Researcher: Our target is the dinitrogenase iron-molybdenum cofactor biosynthesis protein from Deferribacterales, or possibly one domain of it. The binder is a 78-residue minibinder. Here are the two sequences.

Target: MKVLVTATSNNENSLMDPRFGRAKFWYISDLDKGKSYFIDNSKSESFEHGAGMQAAASALEEGVDVIVTGSVGPKAFDIIKRKGVQVFLGDSEKSVVDNLNDFKKNLLSEQK
Starting binder: SLEEILRRTEYVLRELRRFYERGELSERAEEKFRRLQRLHEEVERAVASGGRGPGVESEEFLLARLNFFERVLERVRQ

The predicted pose of the binder on its target:
Amino acid sequence: MKVLVTATSNNENSLMDPRFGRAKFWYISDLDKGKSYFIDNSKSESFEHGAGMQAAASALEEGVDVIVTGSVGPKAFDIIKRKGVQVFLGDSEKSVVDNLNDFKKNLLSEQK
Amino acid sequence: SLEEILRRTEYVLRELRRFYERGELSERAEEKFRRLQRLHEEVERAVASGGRGPGVESEEFLLARLNFFERVLERVRQ
């Protein structure tokens, strides 16, 4: 299972970014392999329109199964859901690692 | 337009194929090249079937996905 957590910086102690489409970094954790890495998504800040859709397409092509972030806009969410990827609502006052742990403990609400 | 998206996708595939044939793609870039081949075939089949099947997607989404692969090509060329 590969989990994406949107991040404010490229550090495991950074806060979760509640903006799905405009988060500068993605923390990717492959729970089956026990490996994690960051993806630089900083070009998303230059998009005037369509950041949510662009992020959705990119996340899908990175092969994630779960996204932990703030709420996802309806157009992007429809595609994410249709492709079988789940979205969970994290806490932007907690770190990306804390949000990942909360997901593992089944403590996060799923966006529906 | 869908036609423009298809033409741009074919261009990305042709360029990536050149690098692939020369052995110049990283393992990750080769994976993305093969992925784009499969996705493009799905879209072409959907067009041929009158808009049915797994390749049916909005133009907005297809463009967003194309942008991802155009960035893959940019990184390969660097």
């Amino acid at each position: 299972m590969k989990v994406l957590v949107t991040a404010t910086s490229n550090n495991e102690n950074s806060l979760m970014d509640p903006r799905f489409g405009r988060a500068k970094f993605w923390y990717i954790s492959d729970l089956d392999k026990g490996k994690s890495y960051f993806i630089d998504n900083s070009k998303s800040e230059s998009f005037e329109h369509g950041a949510g859709m662009q992020a959705a397409a990119s996340a899908l092509e990175e092969g994630v199964d779960v996204i932990v972030t703030g709420s996802v806009g309806p157009k992007a969410f429809d595609i994410i859901k249709r492709k079988g990827v789940q979205v969970f609502l994290g806490d932007s006052e907690k770190s990306v690692v804390d949000n990942l742990n909360d997901f593992k403990k089944n403590l996060l609400s799923e966006q529906k | 337009s869908l036609e423009e998206i298809l033409r741009r996708t074919e261009y990305v595939l042709r360029e990536l194929r050149r690098f692939y044939e020369r052995g110049e793609l990283s393992e990750r870039a080769e994976e993305k090249f093969r992925r784009l081949q499969r996705l493009h075939e799905e879209v072409e089949r959907a067009v041929a079937s009158g808009g049915r099947g797994p390749g049916v997607e909005s133009e907005e989404f297809l463009l967003a996905r194309l942008n991802f692969f155009e960035r893959v090509l940019e990184r390969v060329r660097q």

What does the site look like?

Modeller: It mixes greasy and charged surface. On the target, M53, A57, L60 and I79 form a nonpolar patch, with E61 and E62 beside it as an acidic edge. Lysines K2, K33, K35 and K83 lie around them. In the starting design, the binder's helix 3 supplies F61 to the nonpolar patch, while F68 and F69 lie against the target's E61. From helix 2, R28 pairs with the target's E62 and R35 with its E61. The binder's E57, in the loop before helix 3, pairs with R82 and K83. All of this, structures and outcomes alike, comes from a structure prediction model; nothing here is measured, and real binding may differ.

Researcher: Take the first mutant, with F to L at position 61 and F to H at position 69. How does it compare with the starting design?

Modeller: The pair is expected to reduce affinity sharply, so the starting design remains the running best. Originally F61 packs against the target's M53, A57, L60 and I79, and F69 lies on E61. The mutant has no reliable predicted pose, so its new contacts can't be read. Leucine is nonpolar but lacks the flat ring, which may leave the patch less well covered. The pair alone can't say which replacement does the harm.

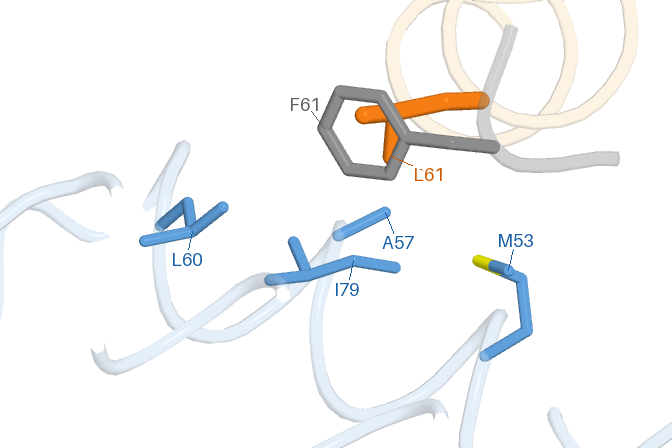
F to L at position 61, old side chain gray and new one orange, with the target's M53, A57, L60 and I79 in blue. Each close-up shows one of several predicted models, with close polar atoms joined by dashes; the text counts only contacts that most of the models share.

Researcher: What about E to D at position 57, in the loop?

Modeller: It is expected to reduce affinity, plainly but not drastically, and isn't kept. E57 pairs with both R82 and K83 on the target; D57 holds only K83. The charge is the same, but aspartate is one carbon shorter, which probably costs the second partner. F61 picks up a contact with K83, without rescuing the prediction.

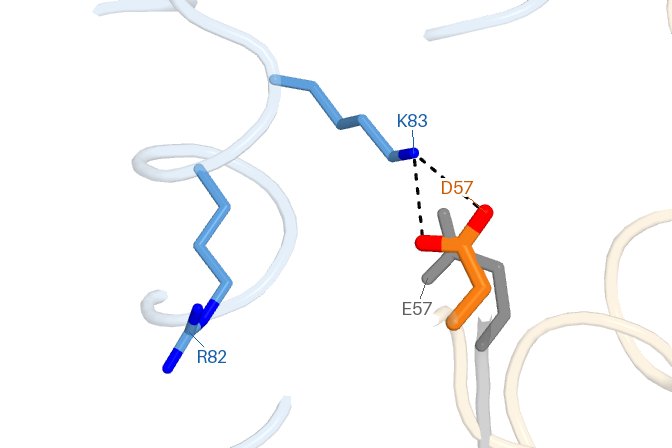
E to D at position 57, beside the target's R82 and K83.

Researcher: Next, N to Q at position 67 together with F to D at position 69, both on helix 3.

Modeller: Affinity is expected to fall a long way, and the running best stands. There, N67 hydrogen-bonds to the target's Q54 and F69 packs on E61. The mutant's placement is too uncertain to show what replaces those contacts. One plausible problem is the new aspartate, which would bring negative charge towards the target's E61. The share owed to glutamine is unknown.

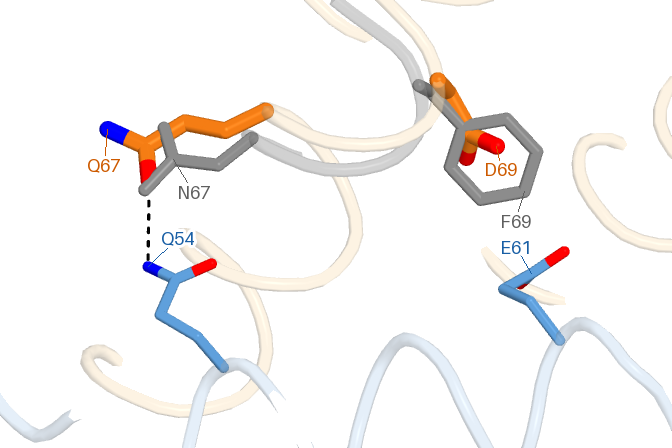
N to Q at position 67 and F to D at position 69, with the target's Q54 and E61.

Researcher: Now a residue on helix 1: E to R at position 10.

Modeller: This replacement is expected to reduce affinity severely, so it is dropped. E10 has no steady contact with the target, and the mutant gives no trustworthy pose. The interface therefore doesn't explain the result. Reversing a charge could disturb the binder itself, but the contacts can't confirm that.

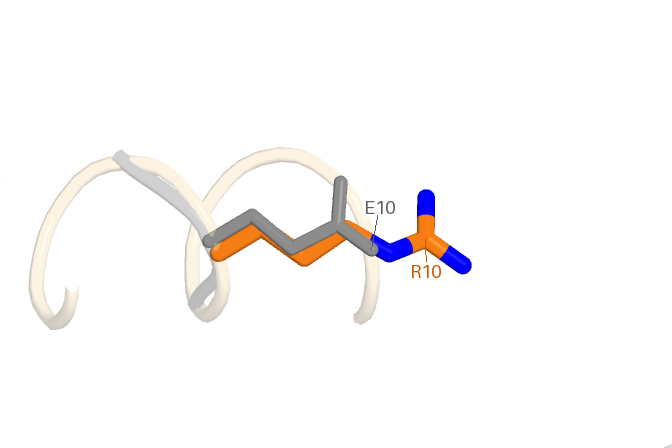
E to R at position 10, with the mutant laid onto the earlier design's pose and no target residue close enough to be drawn.

Researcher: Consider R to K at position 65 with E to F at position 74. The first keeps its positive charge; the second loses a negative one.

Modeller: Together they are expected to reduce affinity greatly, and neither is carried forward. In the running best, R65 lies against the target's E61 and E74 pairs with K43. Phenylalanine can't make that charge pair, which may be part of the cost. The mutant's pose is unresolved, so the effect of lysine at position 65 stays open.

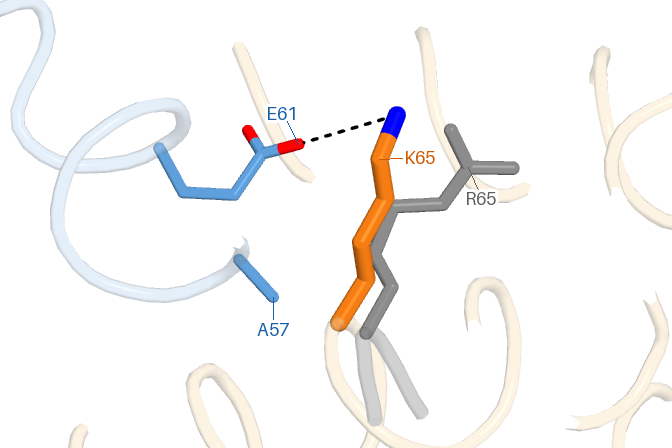
R to K at position 65, near the target's A57 and E61.

Researcher: Back to the loop, with V to replace E at position 57.

Modeller: Expect a large drop in affinity; E57 stays. It pairs with the target's R82 and K83, and valine has no charge to offer either of them. That loss is the likeliest reason, though the model finds no dependable arrangement in which to check it.

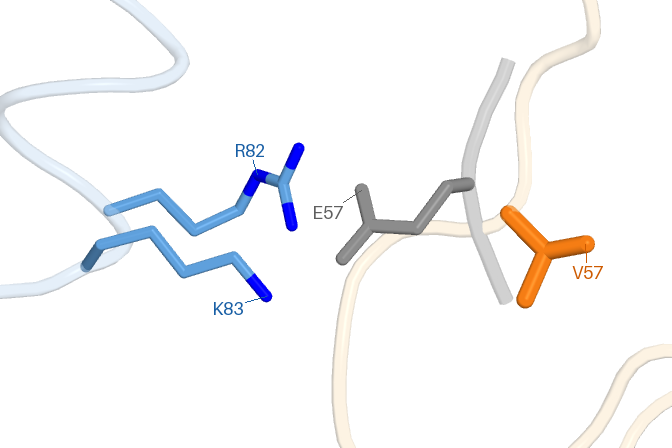
E to V at position 57, with the mutant laid onto the earlier design's pose near the target's R82 and K83.

Researcher: On helix 2, what does K to A at position 32 do?

Modeller: It is expected to enhance affinity, and A32 enters the running best. This happens even though K32 gives up a hydrogen bond to the backbone of the target's E61 and A32 touches nothing steadily. Around it, the binder's E27 now pairs with K33, and R65 reaches A57. R35 trades its salt bridge with E61 for a hydrogen bond to that residue's backbone. Perhaps the smaller side chain gives its neighbours room to settle.

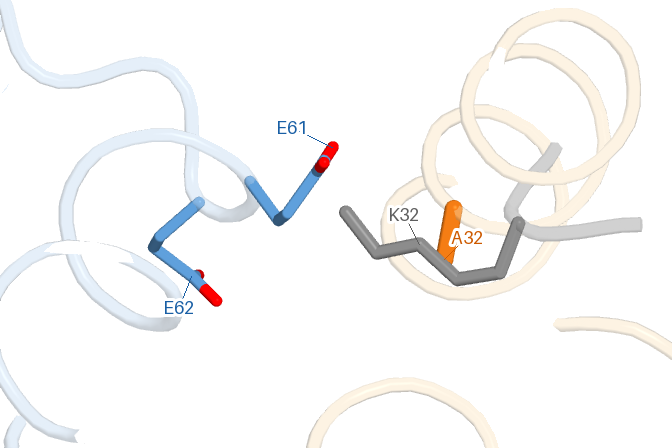
K to A at position 32, with the target's E61 and E62.

Researcher: With A32 in place, what happens with F to L at position 61 on its own?

Modeller: It is expected to reduce affinity by a wide margin, and F61 remains. The phenylalanine still covers M53, A57, L60 and I79 on the target, while the leucine mutant has no pose worth reading. Here the replacement stands alone, so the loss belongs to it, at least in this background. Leucine's lack of an aromatic ring again looks like the likely weakness.

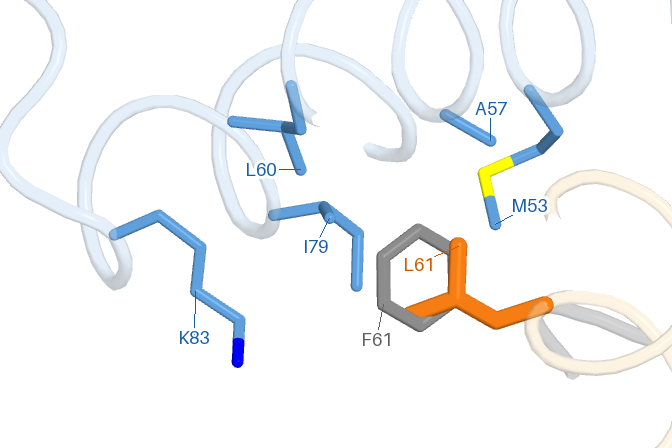
F to L at position 61, with the target's M53, A57, L60, I79 and K83.

Researcher: E27 has just gained a partner. What if position 27 goes from E to K?

Modeller: Affinity is expected to decrease, and the running best is unchanged. E27 pairs with the target's K33; K27 makes no steady contact, probably because two positive charges repel. The binder's N67 gains packing on Q54, but A64 loses its backbone hydrogen bond to that same residue.

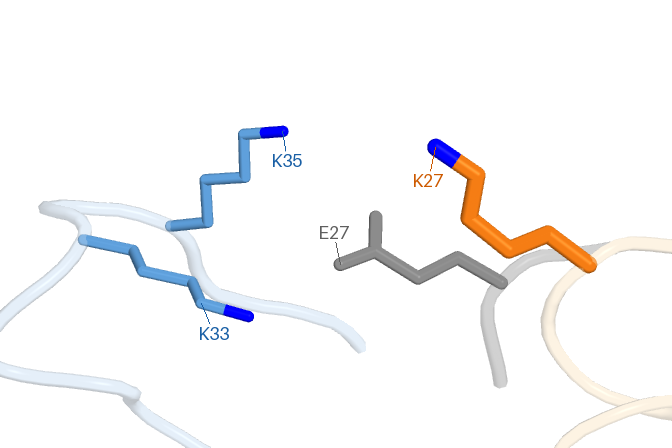
E to K at position 27, near the target's K33 and K35.

Researcher: And R to E at position 65 combined with F to L at position 68?

Modeller: The double mutant is expected to reduce affinity heavily and is set aside. In the running best, R65 packs on the target's A57 and E61 and pairs with E61, while F68 lies on S58 and E61. Glutamate at position 65 would face a like charge at E61, a likely source of trouble. Without a clear pose, the two replacements can't be separated.

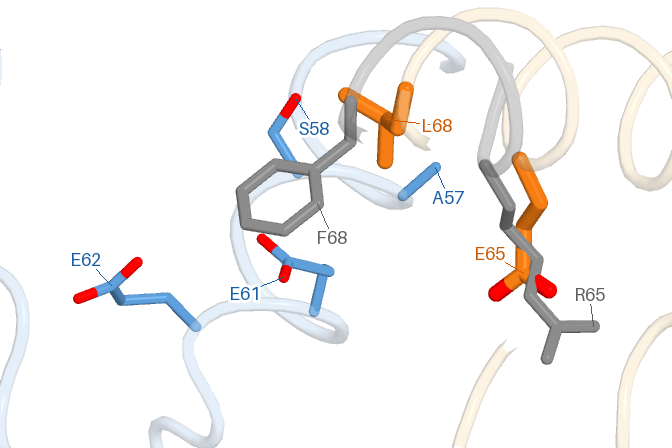
R to E at position 65 and F to L at position 68, with the target's A57, S58, E61 and E62.

Researcher: Return to position 27, this time E to L. That removes the charge rather than reversing it.

Modeller: It too is expected to reduce affinity, so E27 stays. L27 has no steady contact where E27 pairs with the target's K33, and an uncharged side chain can't restore that pairing. Elsewhere, A64 loses its backbone hydrogen bond to Q54 and R65 its packing on A57.

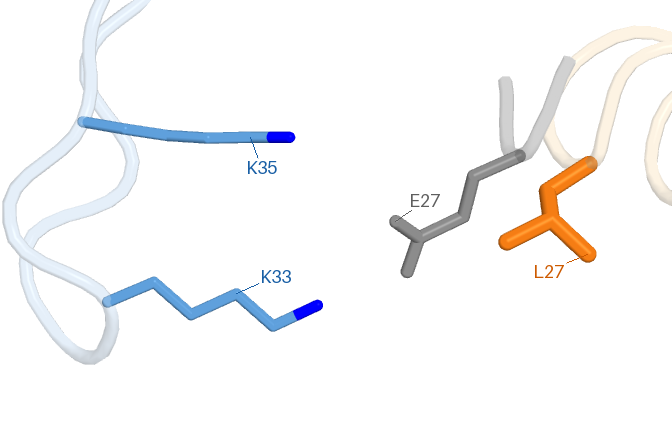
E to L at position 27, near the target's K33 and K35.

Researcher: Now R to E at position 28 alongside R to N at position 71.

Modeller: Affinity is expected to go down, and neither replacement is adopted. R28 packs on the target's Y37 and pairs with E62; E28 does neither, plausibly because it repels E62. R71 has only marginal contact with K43 and F47, whereas N71 hydrogen-bonds to K43. The binder also loses the E27 pairing with K33 and R65's packing on A57.

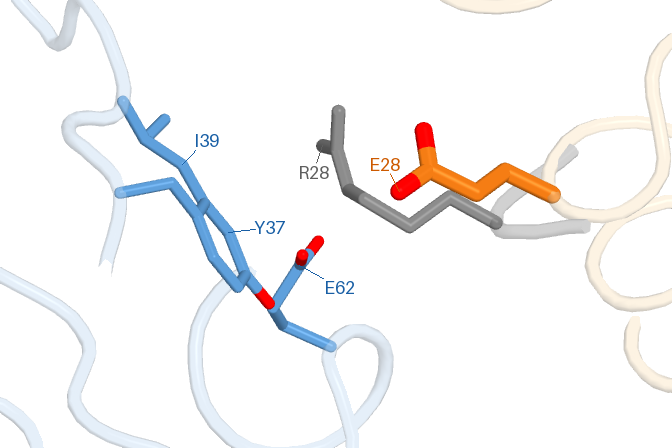
R to E at position 28, with the target's Y37, I39 and E62.

Researcher: Does R to E at position 28 look any different without the change at position 71?

Modeller: It looks worse: alone, it is expected to reduce affinity strongly, and R28 is retained. The contacts with Y37 and E62 vanish again, as do E27's pairing with K33 and R65's packing on A57. This time R35 also comes off the target's E61. The like charges at E28 and E62 remain the simplest explanation. Comparing the two mutants suggests that N71 softens the damage, but N71 isn't tested without E28.

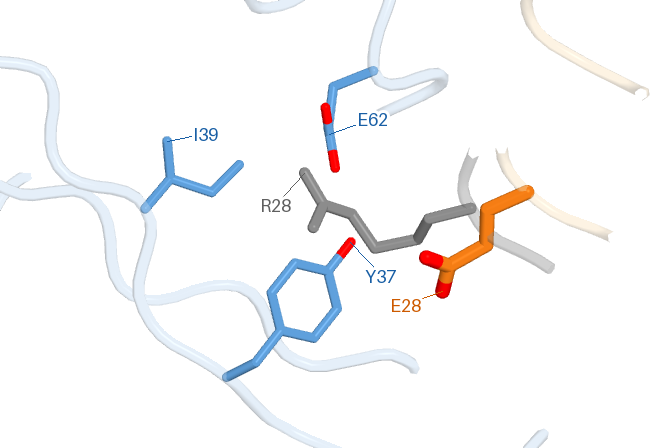
R to E at position 28 as a single replacement, with the target's Y37, I39 and E62.

Researcher: What about E to M at position 31, also on helix 2?

Modeller: It is expected to reduce affinity, and E31 is kept. E31 has only slight contact with the target's K2 and K33, and M31 has none that lasts. Losing a negative charge near two lysines may matter even without a firm salt bridge. R28 gains packing on I39, which evidently isn't enough to compensate.

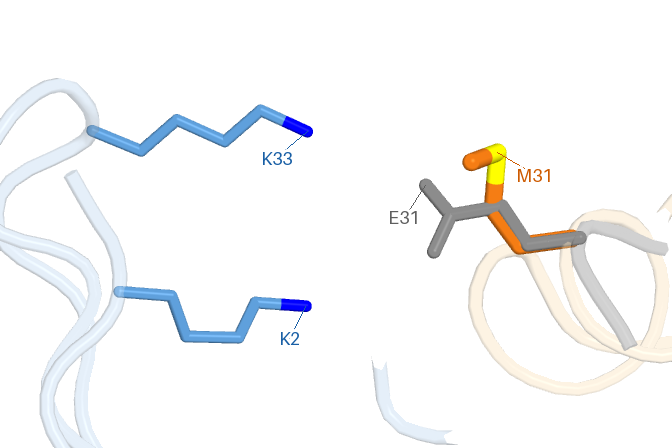
E to M at position 31, near the target's K2 and K33.

Researcher: Try F to H at position 69 again, now without a change at position 61.

Modeller: This replacement is expected to enhance affinity, and H69 joins A32 in the running best. F69 only packs on the target's E61; H69 packs there and hydrogen-bonds to it as well, which a phenylalanine side chain can't do. Meanwhile E27 pairs with K35, E31 with K33, and R28 reaches I39. There are losses too: R35's hydrogen bond to the backbone of E61 and A64's packing on M53.

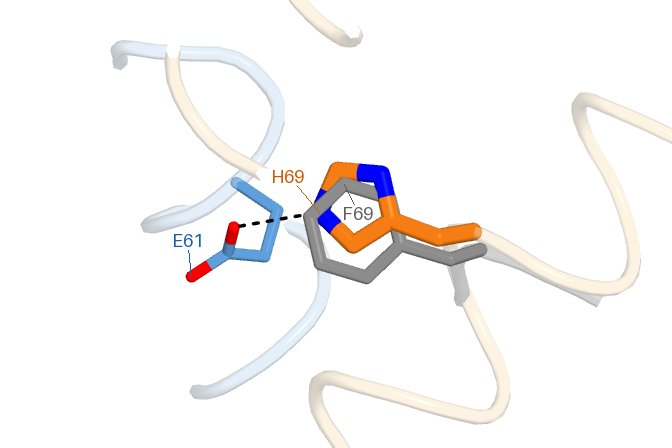
F to H at position 69, with the target's E61.

Researcher: From there, take F to V at position 61 with H to R at position 69.

Modeller: The pair is expected to reduce affinity drastically, so F61 and H69 both stay. The binder shifts to a different pose, in which V61 rests on the target's K104 and R69 pairs with D32. F61's contacts with M53, A57, L60, I79 and K83 are gone, as are H69's with E61. Valine is much smaller than phenylalanine and may fill the patch poorly, but the mutant doesn't show which replacement drives the shift.

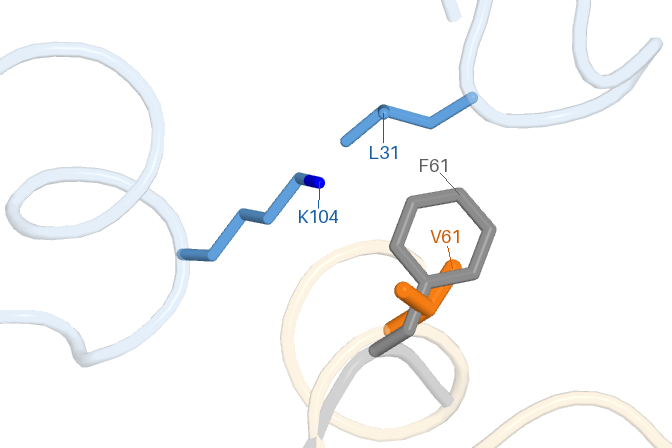
F to V at position 61, with the earlier binder laid onto the new pose and the target's L31 and K104 drawn.

Researcher: Next, L to F at position 39 with E to D at position 57. The second looked unfavorable by itself earlier.

Modeller: Together they are expected to enhance affinity, and both enter the running best. F39 makes only a glancing contact with the target's E61, where L39 has nothing steady. D57 again keeps K83 and gives up R82. F61 gains A56 and loses K83. These modest shifts don't clearly explain the gain, and F39 isn't tested alone, so neither replacement earns the credit.

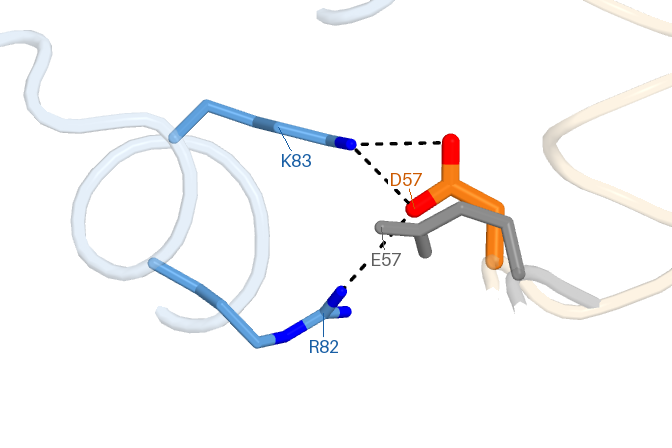
E to D at position 57, with the target's R82 and K83.

Researcher: Where does that leave the design?

Modeller: The overall best carries A32, F39, D57 and H69, and its predicted affinity is far better than that of the starting design.

Final binder: SLEEILRRTEYVLRELRRFYERGELSERAEEAFRRLQRFHEEVERAVASGGRGPGVDSEEFLLARLNFHERVLERVRQ

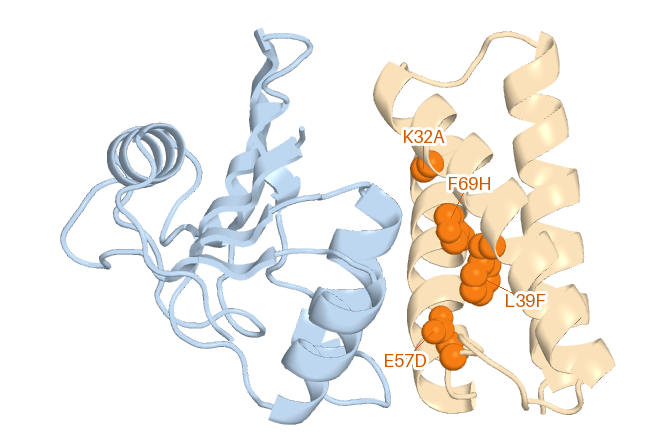
The whole final complex, target pale blue and binder pale orange, with the side chains that differ from the start as orange spheres.

Researcher: So what does this target want from a binder?

Modeller: The predictions favor an aromatic anchor ringed by matched charges. Position 61 wants phenylalanine over the target's M53, A56, A57, L60 and I79; leucine alone is costly, and valine fails in a pair. Beside the acidic edge, position 28 wants arginine for E62, and glutamate there is to be avoided. Position 69 favors histidine against E61; aspartate and arginine fare badly there, though only in combinations. R65 and F68 also cover this edge, but their replacements are never tested singly.

Facing the lysines, positions 27 and 31 favor glutamate: lysine or leucine at 27, and methionine at 31, all lower predicted affinity. Position 57 wants an acid for K83, not valine. Whether glutamate or aspartate is better seems to depend on the rest of the design. E42 also pairs with K83 in the final model, but remains untested.

Position 32 favors a small alanine over lysine, a reminder that losing one hydrogen bond can be worthwhile if the surrounding contacts improve. And E10 is best left alone, even though its contacts don't say why.